Replacements in an antibody Fv against TsaE

The target is the tRNA threonylcarbamoyladenosine biosynthesis protein TsaE from Spirochaetota: MAITCADVSATESLGERIGKASRAGTVIAFRGGLGAGKTAMCRGIARGLGVVEAVTSPSYTLINEYDGDLPFYHFDAYRLSSADEFEQLDVARYFYDDGVCAVEWSERVAAAIPDDAVIVDIEPEADGSRSVRIFGAALEEALS

The starting Fv (each chain numbered sequentially; H: marks heavy, L: light, and target residues have no prefix): VH: QVQLQESGAELVRPGASVKLSCKASGYSSTIRRINWVKQRPGQGLEWIGNIFLFFDEANYNQKFKDKATLTVDKSSNTAYIQLSSPTSEDSAVYYCTRVSREESYWGQGTTLTVSA VL: DIQLTQSPALMSASPGEKVTMTCSASSSVYVVYWYQQKPRSSPKPWIYLTSKLHSGVPARFSGSGSGTSYSLTISSMEAEDAATYYCQQVRGSSKTFGGGTKLELK

Modelled complex:
Amino acid sequence: MAITCADVSATESLGERIGKASRAGTVIAFRGGLGAGKTAMCRGIARGLGVVEAVTSPSYTLINEYDGDLPFYHFDAYRLSSADEFEQLDVARYFYDDGVCAVEWSERVAAAIPDDAVIVDIEPEADGSRSVRIFGAALEEALS
Amino acid sequence: QVQLQESGAELVRPGASVKLSCKASGYSSTIRRINWVKQRPGQGLEWIGNIFLFFDEANYNQKFKDKATLTVDKSSNTAYIQLSSPTSEDSAVYYCTRVSREESYWGQGTTLTVSA
Amino acid sequence: DIQLTQSPALMSASPGEKVTMTCSASSSVYVVYWYQQKPRSSPKPWIYLTSKLHSGVPARFSGSGSGTSYSLTISSMEAEDAATYYCQQVRGSSKTFGGGTKLELK
Repeated sequence: MAITCADVSATESLGERIGKASRAGTVIAFRGGLGAGKTAMCRGIARGLGVVEAVTSPSYTLINEYDGDLPFYHFDAYRLSSADEFEQLDVARYFYDDGVCAVEWSERVAAAIPDDAVIVDIEPEADGSRSVRIFGAALEEALS
Repeated sequence: QVQLQESGAELVRPGASVKLSCKASGYSSTIRRINWVKQRPGQGLEWIGNIFLFFDEANYNQKFKDKATLTVDKSSNTAYIQLSSPTSEDSAVYYCTRVSREESYWGQGTTLTVSA
Repeated sequence: DIQLTQSPALMSASPGEKVTMTCSASSSVYVVYWYQQKPRSSPKPWIYLTSKLHSGVPARFSGSGSGTSYSLTISSMEAEDAATYYCQQVRGSSKTFGGGTKLELK
């Protein structure tokens, strides 16, 4: 499905809807360049899961963990060059847990992303809005 | 329901290029990776690689990177495997599969026979 | 890549016997999946996420394990259970299968 987000507030609101629709074991793999709004959407997802802590990009830590209605695991693969590098760090185990995972820069580790991950592709538009494409049958249905 | 329909059996000469297809149908089938699996007669299963249908992005088992090329046609929701320079070692059943955390869907398999 | 070794490669069991087969990984994996395959058929999904049964799988089947050691157990063998069973791991960029355990009716 495709959704247009006019501003950062709309991006966070869409993230909140995604978080509320997410279930145990959901993996959300973000694609999109620097400044596309991935972290803003991850803040929304965390809010939709009832996380009250401030959510920040884990670019240095690789992963930040939060307590919500379900455990929320926020990954940033920006500094990684391959799925093999990702696996050496032994952090993909969270994908097979019963929490919710959000992975920024997932294309850098695409081979390590579960086959059934929800893909969220965010592209900026010339007018400052964001074009969001979501690939995930159950999530698309819940957002309709 | 998700269905994976593979192309029919193939008989080829050594060295003749061959391309097998896997058409995905059903709810949300266009948004997932398709995996390819090889099974030689009387032997086990070998994972060849997968391809993300929408992004046309392939990942390969190192063993097969110089043998197999995975491609997609997004308009027909069809994945392909092309085998270069087939030999008798490539004679096998080739399955396409979609594996998820909780579900797995397998095509019926395509038998490839490479004969001298 | 992570290699999976299934043991035994071949076994037999009489109706009513408990059957246990193993899947050992060369290094730690997250979960394993199990498939049942009968002659002239594609593999059928059997157990997912190590221990959860696919729809239609009889309750006599169970899966367990963690790290490098996993098993499939049939609490009481039935004739229809004769098949080859494969384990699969999905850690990282590779999706490796075990060599299979062929289970025959004695």

Structures and outcomes alike are computed rather than measured, with each effect drawn from a comparison of predicted interfaces.

1. How do H:F55D, H:V99M and L:R91H affect the starting design, the first incumbent? Result: predicted affinity is about the same, so the incumbent stays. H:F55 lies against R31, I119 and D121, whereas H:D55 forms a salt bridge to R31 as H:E57 loses its own. L:H91 gives up salt bridges to E87 and D90 for contact with A92, and H:99 remains marginal. New contacts, including a hydrogen bond from the L:S93 backbone to E87, may offset the losses.

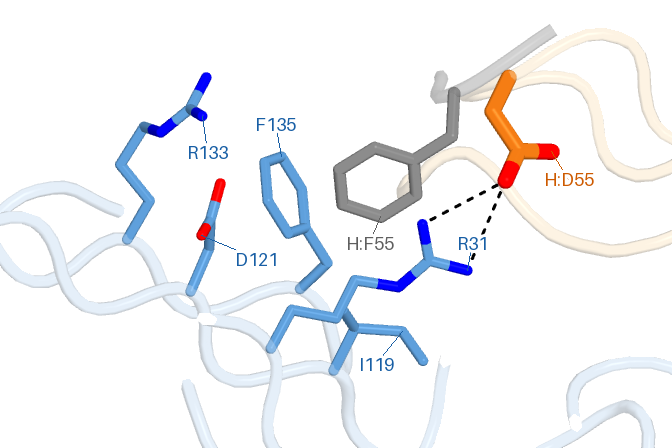
H:F55D is shown near R31, I119 and D121, with the old side chain gray, the new one orange and target residues blue. Throughout, dashed lines are the polar contacts of just the one model drawn; the discussion ignores those that don't recur across predictions.

2. What follows from H:F54M, H:E57Y and L:R91W? Result: the variant is predicted to bind worse and is set aside. H:M54 keeps F135 and gains I119 and a backbone hydrogen bond to R31, but leaves R133. H:Y57 rests on A110 and A111 instead of pairing with R31, while L:W91 lies against E87 and A92 without the arginine's salt bridges. Trading complementary charges for neutral rings is a plausible cost, though no replacement is isolated.

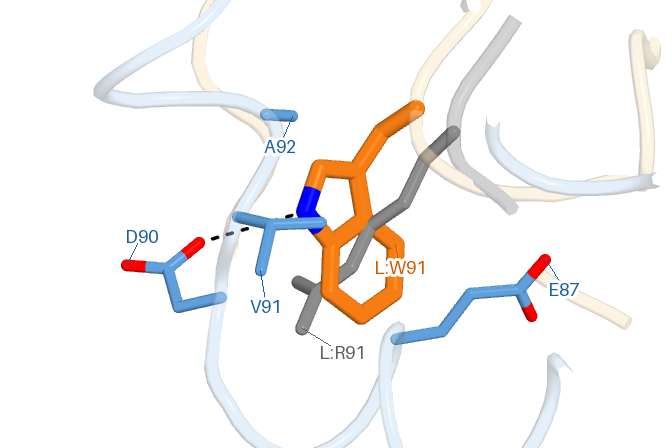
L:R91W is shown beside E87, D90 and A92.

3. What do H:R32Y, H:F54Y and L:Y30H do together? Result: the modelled interaction gets stronger, and this variant becomes the incumbent. H:R32 bonds to the backbone of D116, whereas H:Y32 sits against F135 and G136 and hydrogen-bonds to E140. H:Y54 retains R133 and F135 and adds a hydrogen bond to R133. L:H30 preserves the tyrosine's contacts, and H:R101 shifts its salt bridge from D98 to D116. The new tyrosines may help by combining a broad ring with a polar tip, but the gain belongs to the set.

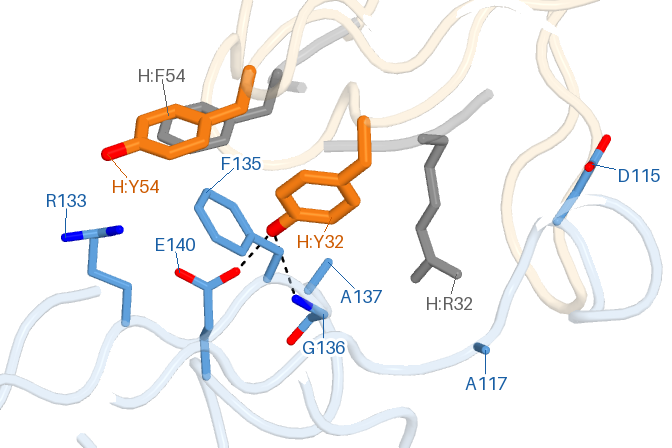
H:R32Y and H:F54Y are shown with R133, F135, G136 and E140.

4. Does H:Y32L alone make a difference? Result: predicted affinity hardly moves, and H:Y32 stays. Leucine loses the contact with G136 and the hydrogen bond to E140, but nestles against I119 and F135. This suggests that nonpolar contact can serve here without that bond.

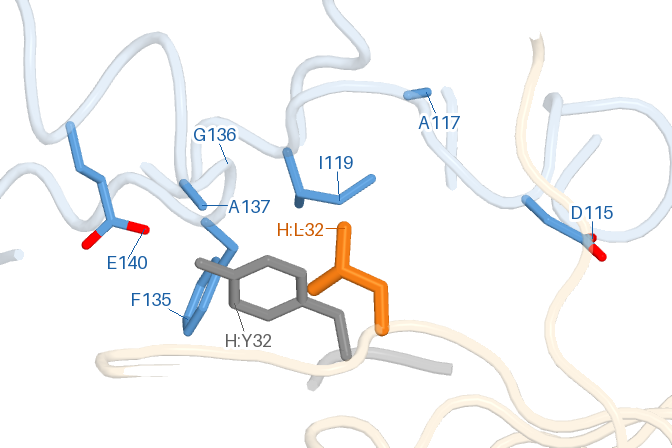
H:Y32L is shown among I119, F135, G136 and E140.

5. How does a variant with H:Y32R, H:R101L and L:V90F fare? Result: predicted affinity decreases sharply, and all three are dropped. H:R32 only grazes the patch the tyrosine covers. H:L101 still reaches D116, but loses the salt bridge to it and the hydrogen bond to the G25 backbone. L:90 skims Y96 either way, while L:L49 loses hold of it. Removing a positive charge from this acidic region is a likely contributor.

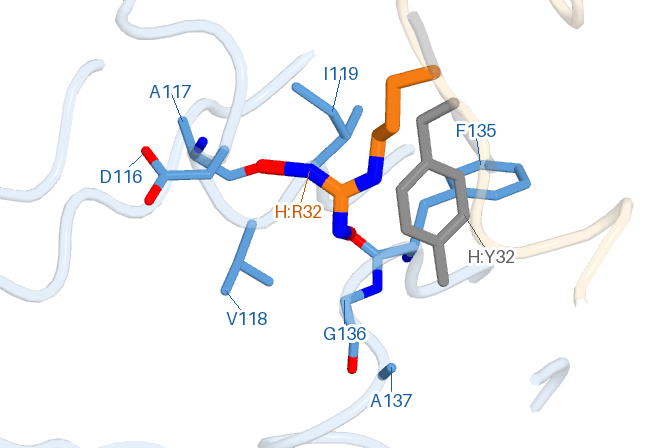
H:Y32R is shown near D116, F135, G136 and A137.

6. What is the effect of adding a hydroxyl through H:F52Y? Result: predicted affinity increases, and H:Y52 joins the incumbent. Both rings lie against I119 and no new hydrogen bond appears. The gain belongs to this single replacement, but the contacts do not explain it.

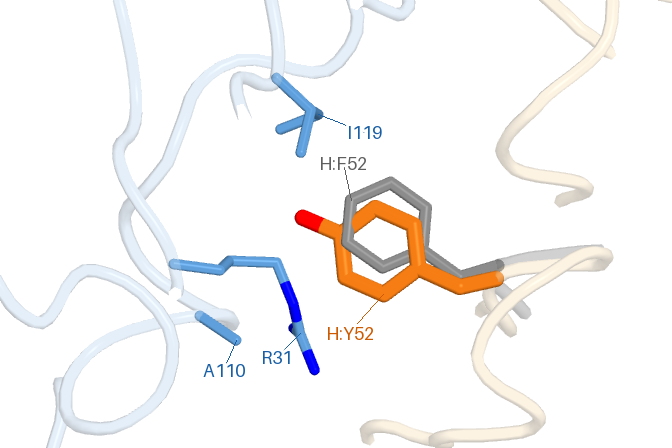
H:F52Y is shown with R31, A110 and I119.

7. How do H:T30I, H:R33K and H:V99H compare with the incumbent? Result: the variant is superior by the score, and all three are carried forward. H:I30 loses the threonine's contact with A137. H:K33 keeps the hydrogen bonds to the A110 and I113 backbones but not the salt bridge to D115, and H:H99 stays peripheral. Elsewhere, H:I31 meets F135 as H:Y32 and H:F55 leave it, and H:R101 regains D98 and the D97 backbone. The benefit may therefore be indirect, arising from how the loops settle.

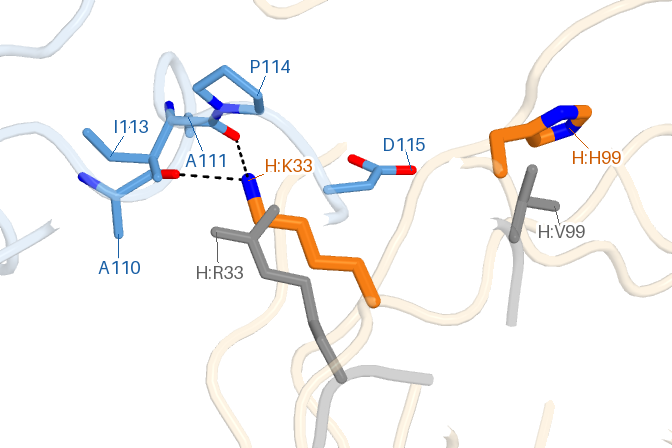
H:R33K and H:V99H are shown near A110, I113 and D115.

8. What happens with L:G92P? Result: the modelled interaction is about as strong as before, so glycine remains. Where glycine only brushes E87, proline contacts A112, I113 and P114, and L:K95 gains a salt bridge to D115. However, L:R91 loses D90 and A92, which may cancel those gains.

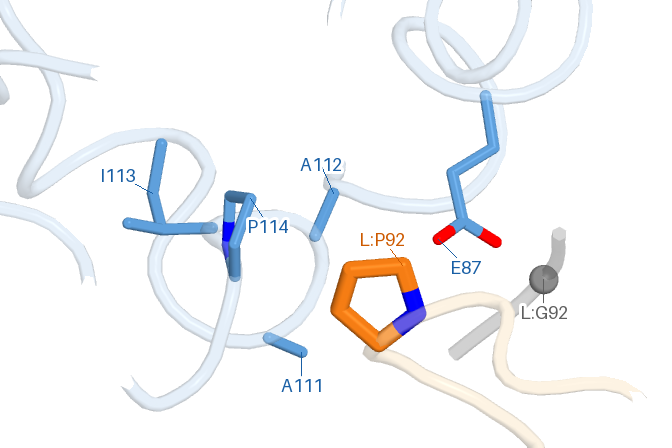
L:G92P is shown near E87, A112, I113 and P114, with the old binder laid onto the new pose.

9. Where do H:E57G, L:R91K and L:S93N leave the design? Result: predicted affinity is lower, and the incumbent stands. L:K91 keeps the arginine's contacts with D90 and A92, and L:N93 adds A83 and D84 to the serine's partners. Glycine at H:57 cannot form the salt bridge to R31, and H:Y54 loses its hydrogen bond to R133. The heavy-chain losses seem the likelier cause.

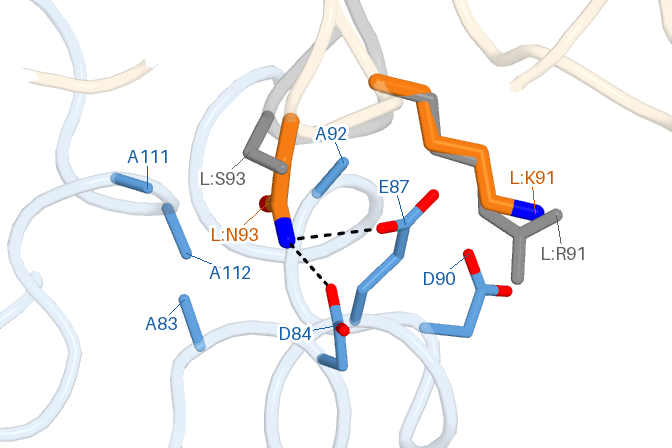
L:S93N and L:R91K are shown with D84, E87, D90 and A92.

10. What if L:G92P comes with H:A58T and H:S104T? Result: the variant is roughly level by the score and is not kept. Neither heavy-chain position holds the target steadily, before or after. Proline again reaches A112, I113 and P114 while L:R91 leaves A92, so added contact again brings no clear advantage.

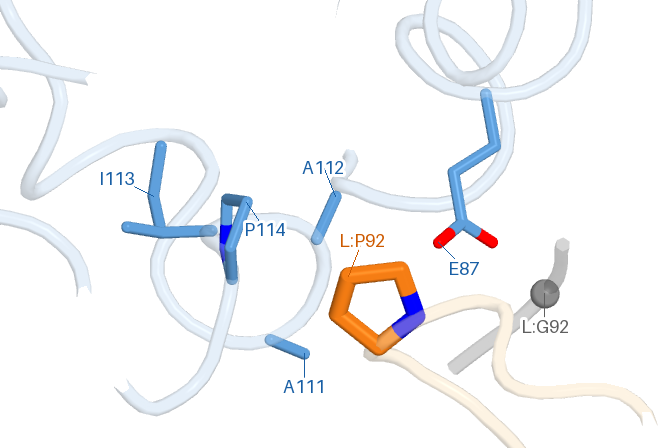
L:G92P is shown beside A111, A112, I113 and P114, with the old binder superimposed on the new pose.

11. How does the design respond to H:N50G, L:L49A and L:S93T? Result: the modelled interaction gets weaker, and none is retained. H:G50 loses a faint contact with D115, and L:A49 no longer reaches Y96. L:T93 hydrogen-bonds to D84 instead of E87, while H:K33 loses its bonds to the A110 and I113 backbones. Shortening side chains may remove both direct contact and support for neighbours.

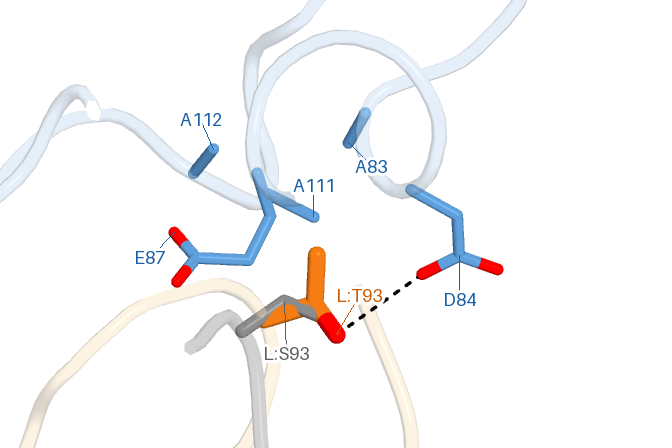
L:S93T is shown among A83, D84, E87 and A111.

12. What comes of H:N59S, L:G92M and L:S93G? Result: the variant is predicted to bind about equally well, leaving the incumbent in place. H:S59 still meets A111, and L:M92 now leans on E87. L:G93 keeps the backbone hydrogen bond to E87 but loses the side-chain bond and contact with A111. The serine side chain appears dispensable in this combination.

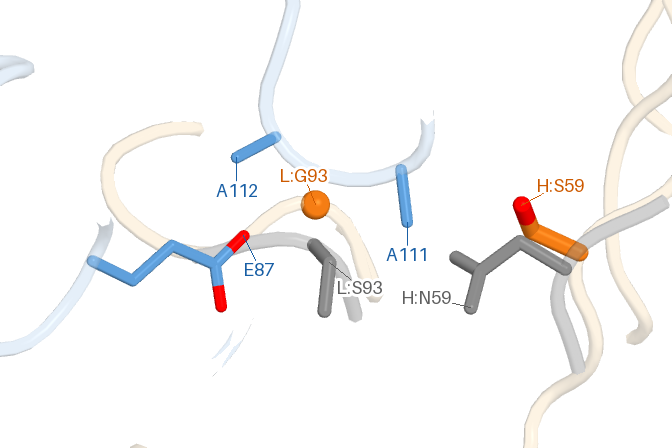
L:S93G and H:N59S are shown with E87, A111 and A112.

13. Does the extra methyl group of H:S28T matter? Result: predicted affinity is essentially unchanged, and serine stays. Threonine reaches A137, where serine has no stable contact, but the addition is apparently too small to count.

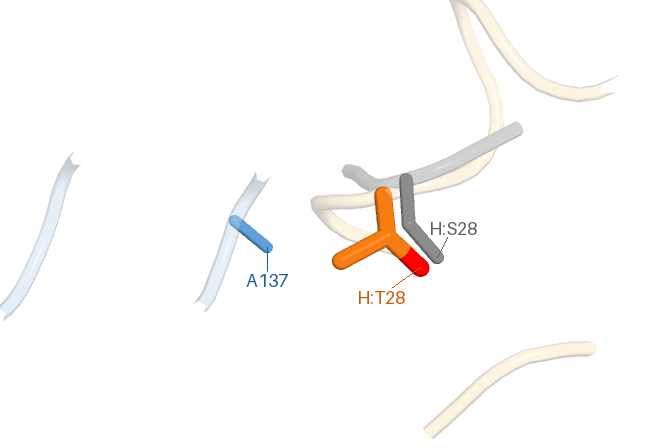
H:S28T is shown beside A137.

14. What is the outcome of H:Y27F, H:Y52F and H:R101L? Result: the variant is predicted to bind far worse and is discarded. H:F27 loses A137, and H:F52 reverses the favorable replacement of variant 6, despite closer contact with I119. H:R101 engages G25, Y96, D97, D98 and D116, whereas leucine merely grazes D116. The parallel with variant 5 points to H:R101L, although it is never tested alone.

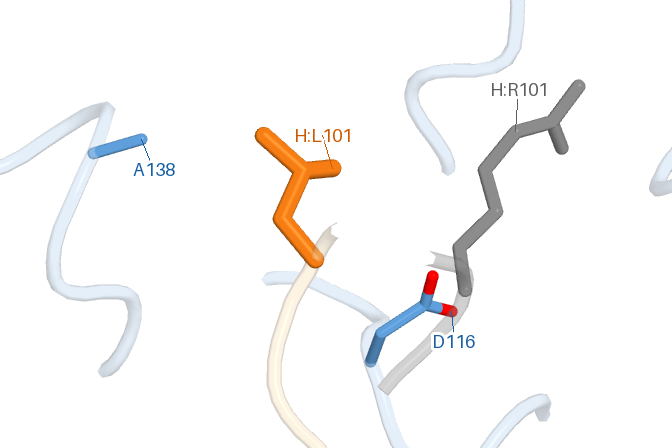
H:R101L is shown near D116 and A138, with the old binder laid onto the new pose.

The best design is variant 7, which carries H:T30I, H:R32Y, H:R33K, H:F52Y, H:F54Y, H:V99H and L:Y30H. Its interface is modelled with confidence, and its predicted affinity is far higher than that of the start.

Final sequence: VH: QVQLQESGAELVRPGASVKLSCKASGYSSIIYKINWVKQRPGQGLEWIGNIYLYFDEANYNQKFKDKATLTVDKSSNTAYIQLSSPTSEDSAVYYCTRHSREESYWGQGTTLTVSA VL: DIQLTQSPALMSASPGEKVTMTCSASSSVHVVYWYQQKPRSSPKPWIYLTSKLHSGVPARFSGSGSGTSYSLTISSMEAEDAATYYCQQVRGSSKTFGGGTKLELK

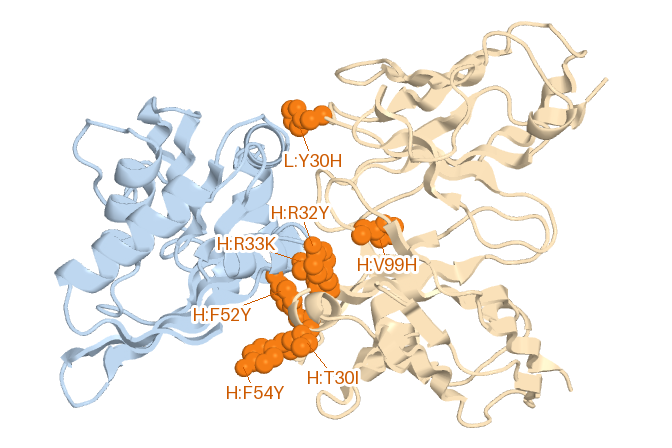
The whole final complex is shown with the target pale blue, the binder pale orange and side chains that differ from the start as orange spheres.

Against this target, the predictions favor complementary charges around a patch of aromatic contact. Arginine at H:101 spans the acidic region of D97, D98 and D116, lysine at H:33 bonds to the A110 and I113 backbones, and H:N35 bonds to D115. H:E57 gives R31 an acidic partner, and L:R91 pairs with D90, although that pairing can be lost without net cost when other contacts form. Tyrosine is favored at H:52 and, as part of a set, at H:54 and H:32, with leucine serving about as well at H:32. H:I31, H:Y54 and H:F55 cover the strand surface around I119 and F135, while L:V31, L:L49 and L:V90 supply nonpolar contact with Y96.

The predictions disfavor combinations that put leucine at H:101, leave R31 without an acidic partner, or shorten H:50 and L:49, though each warning rests on grouped replacements. Extra contact at H:28 or L:92 brings no clear predicted gain.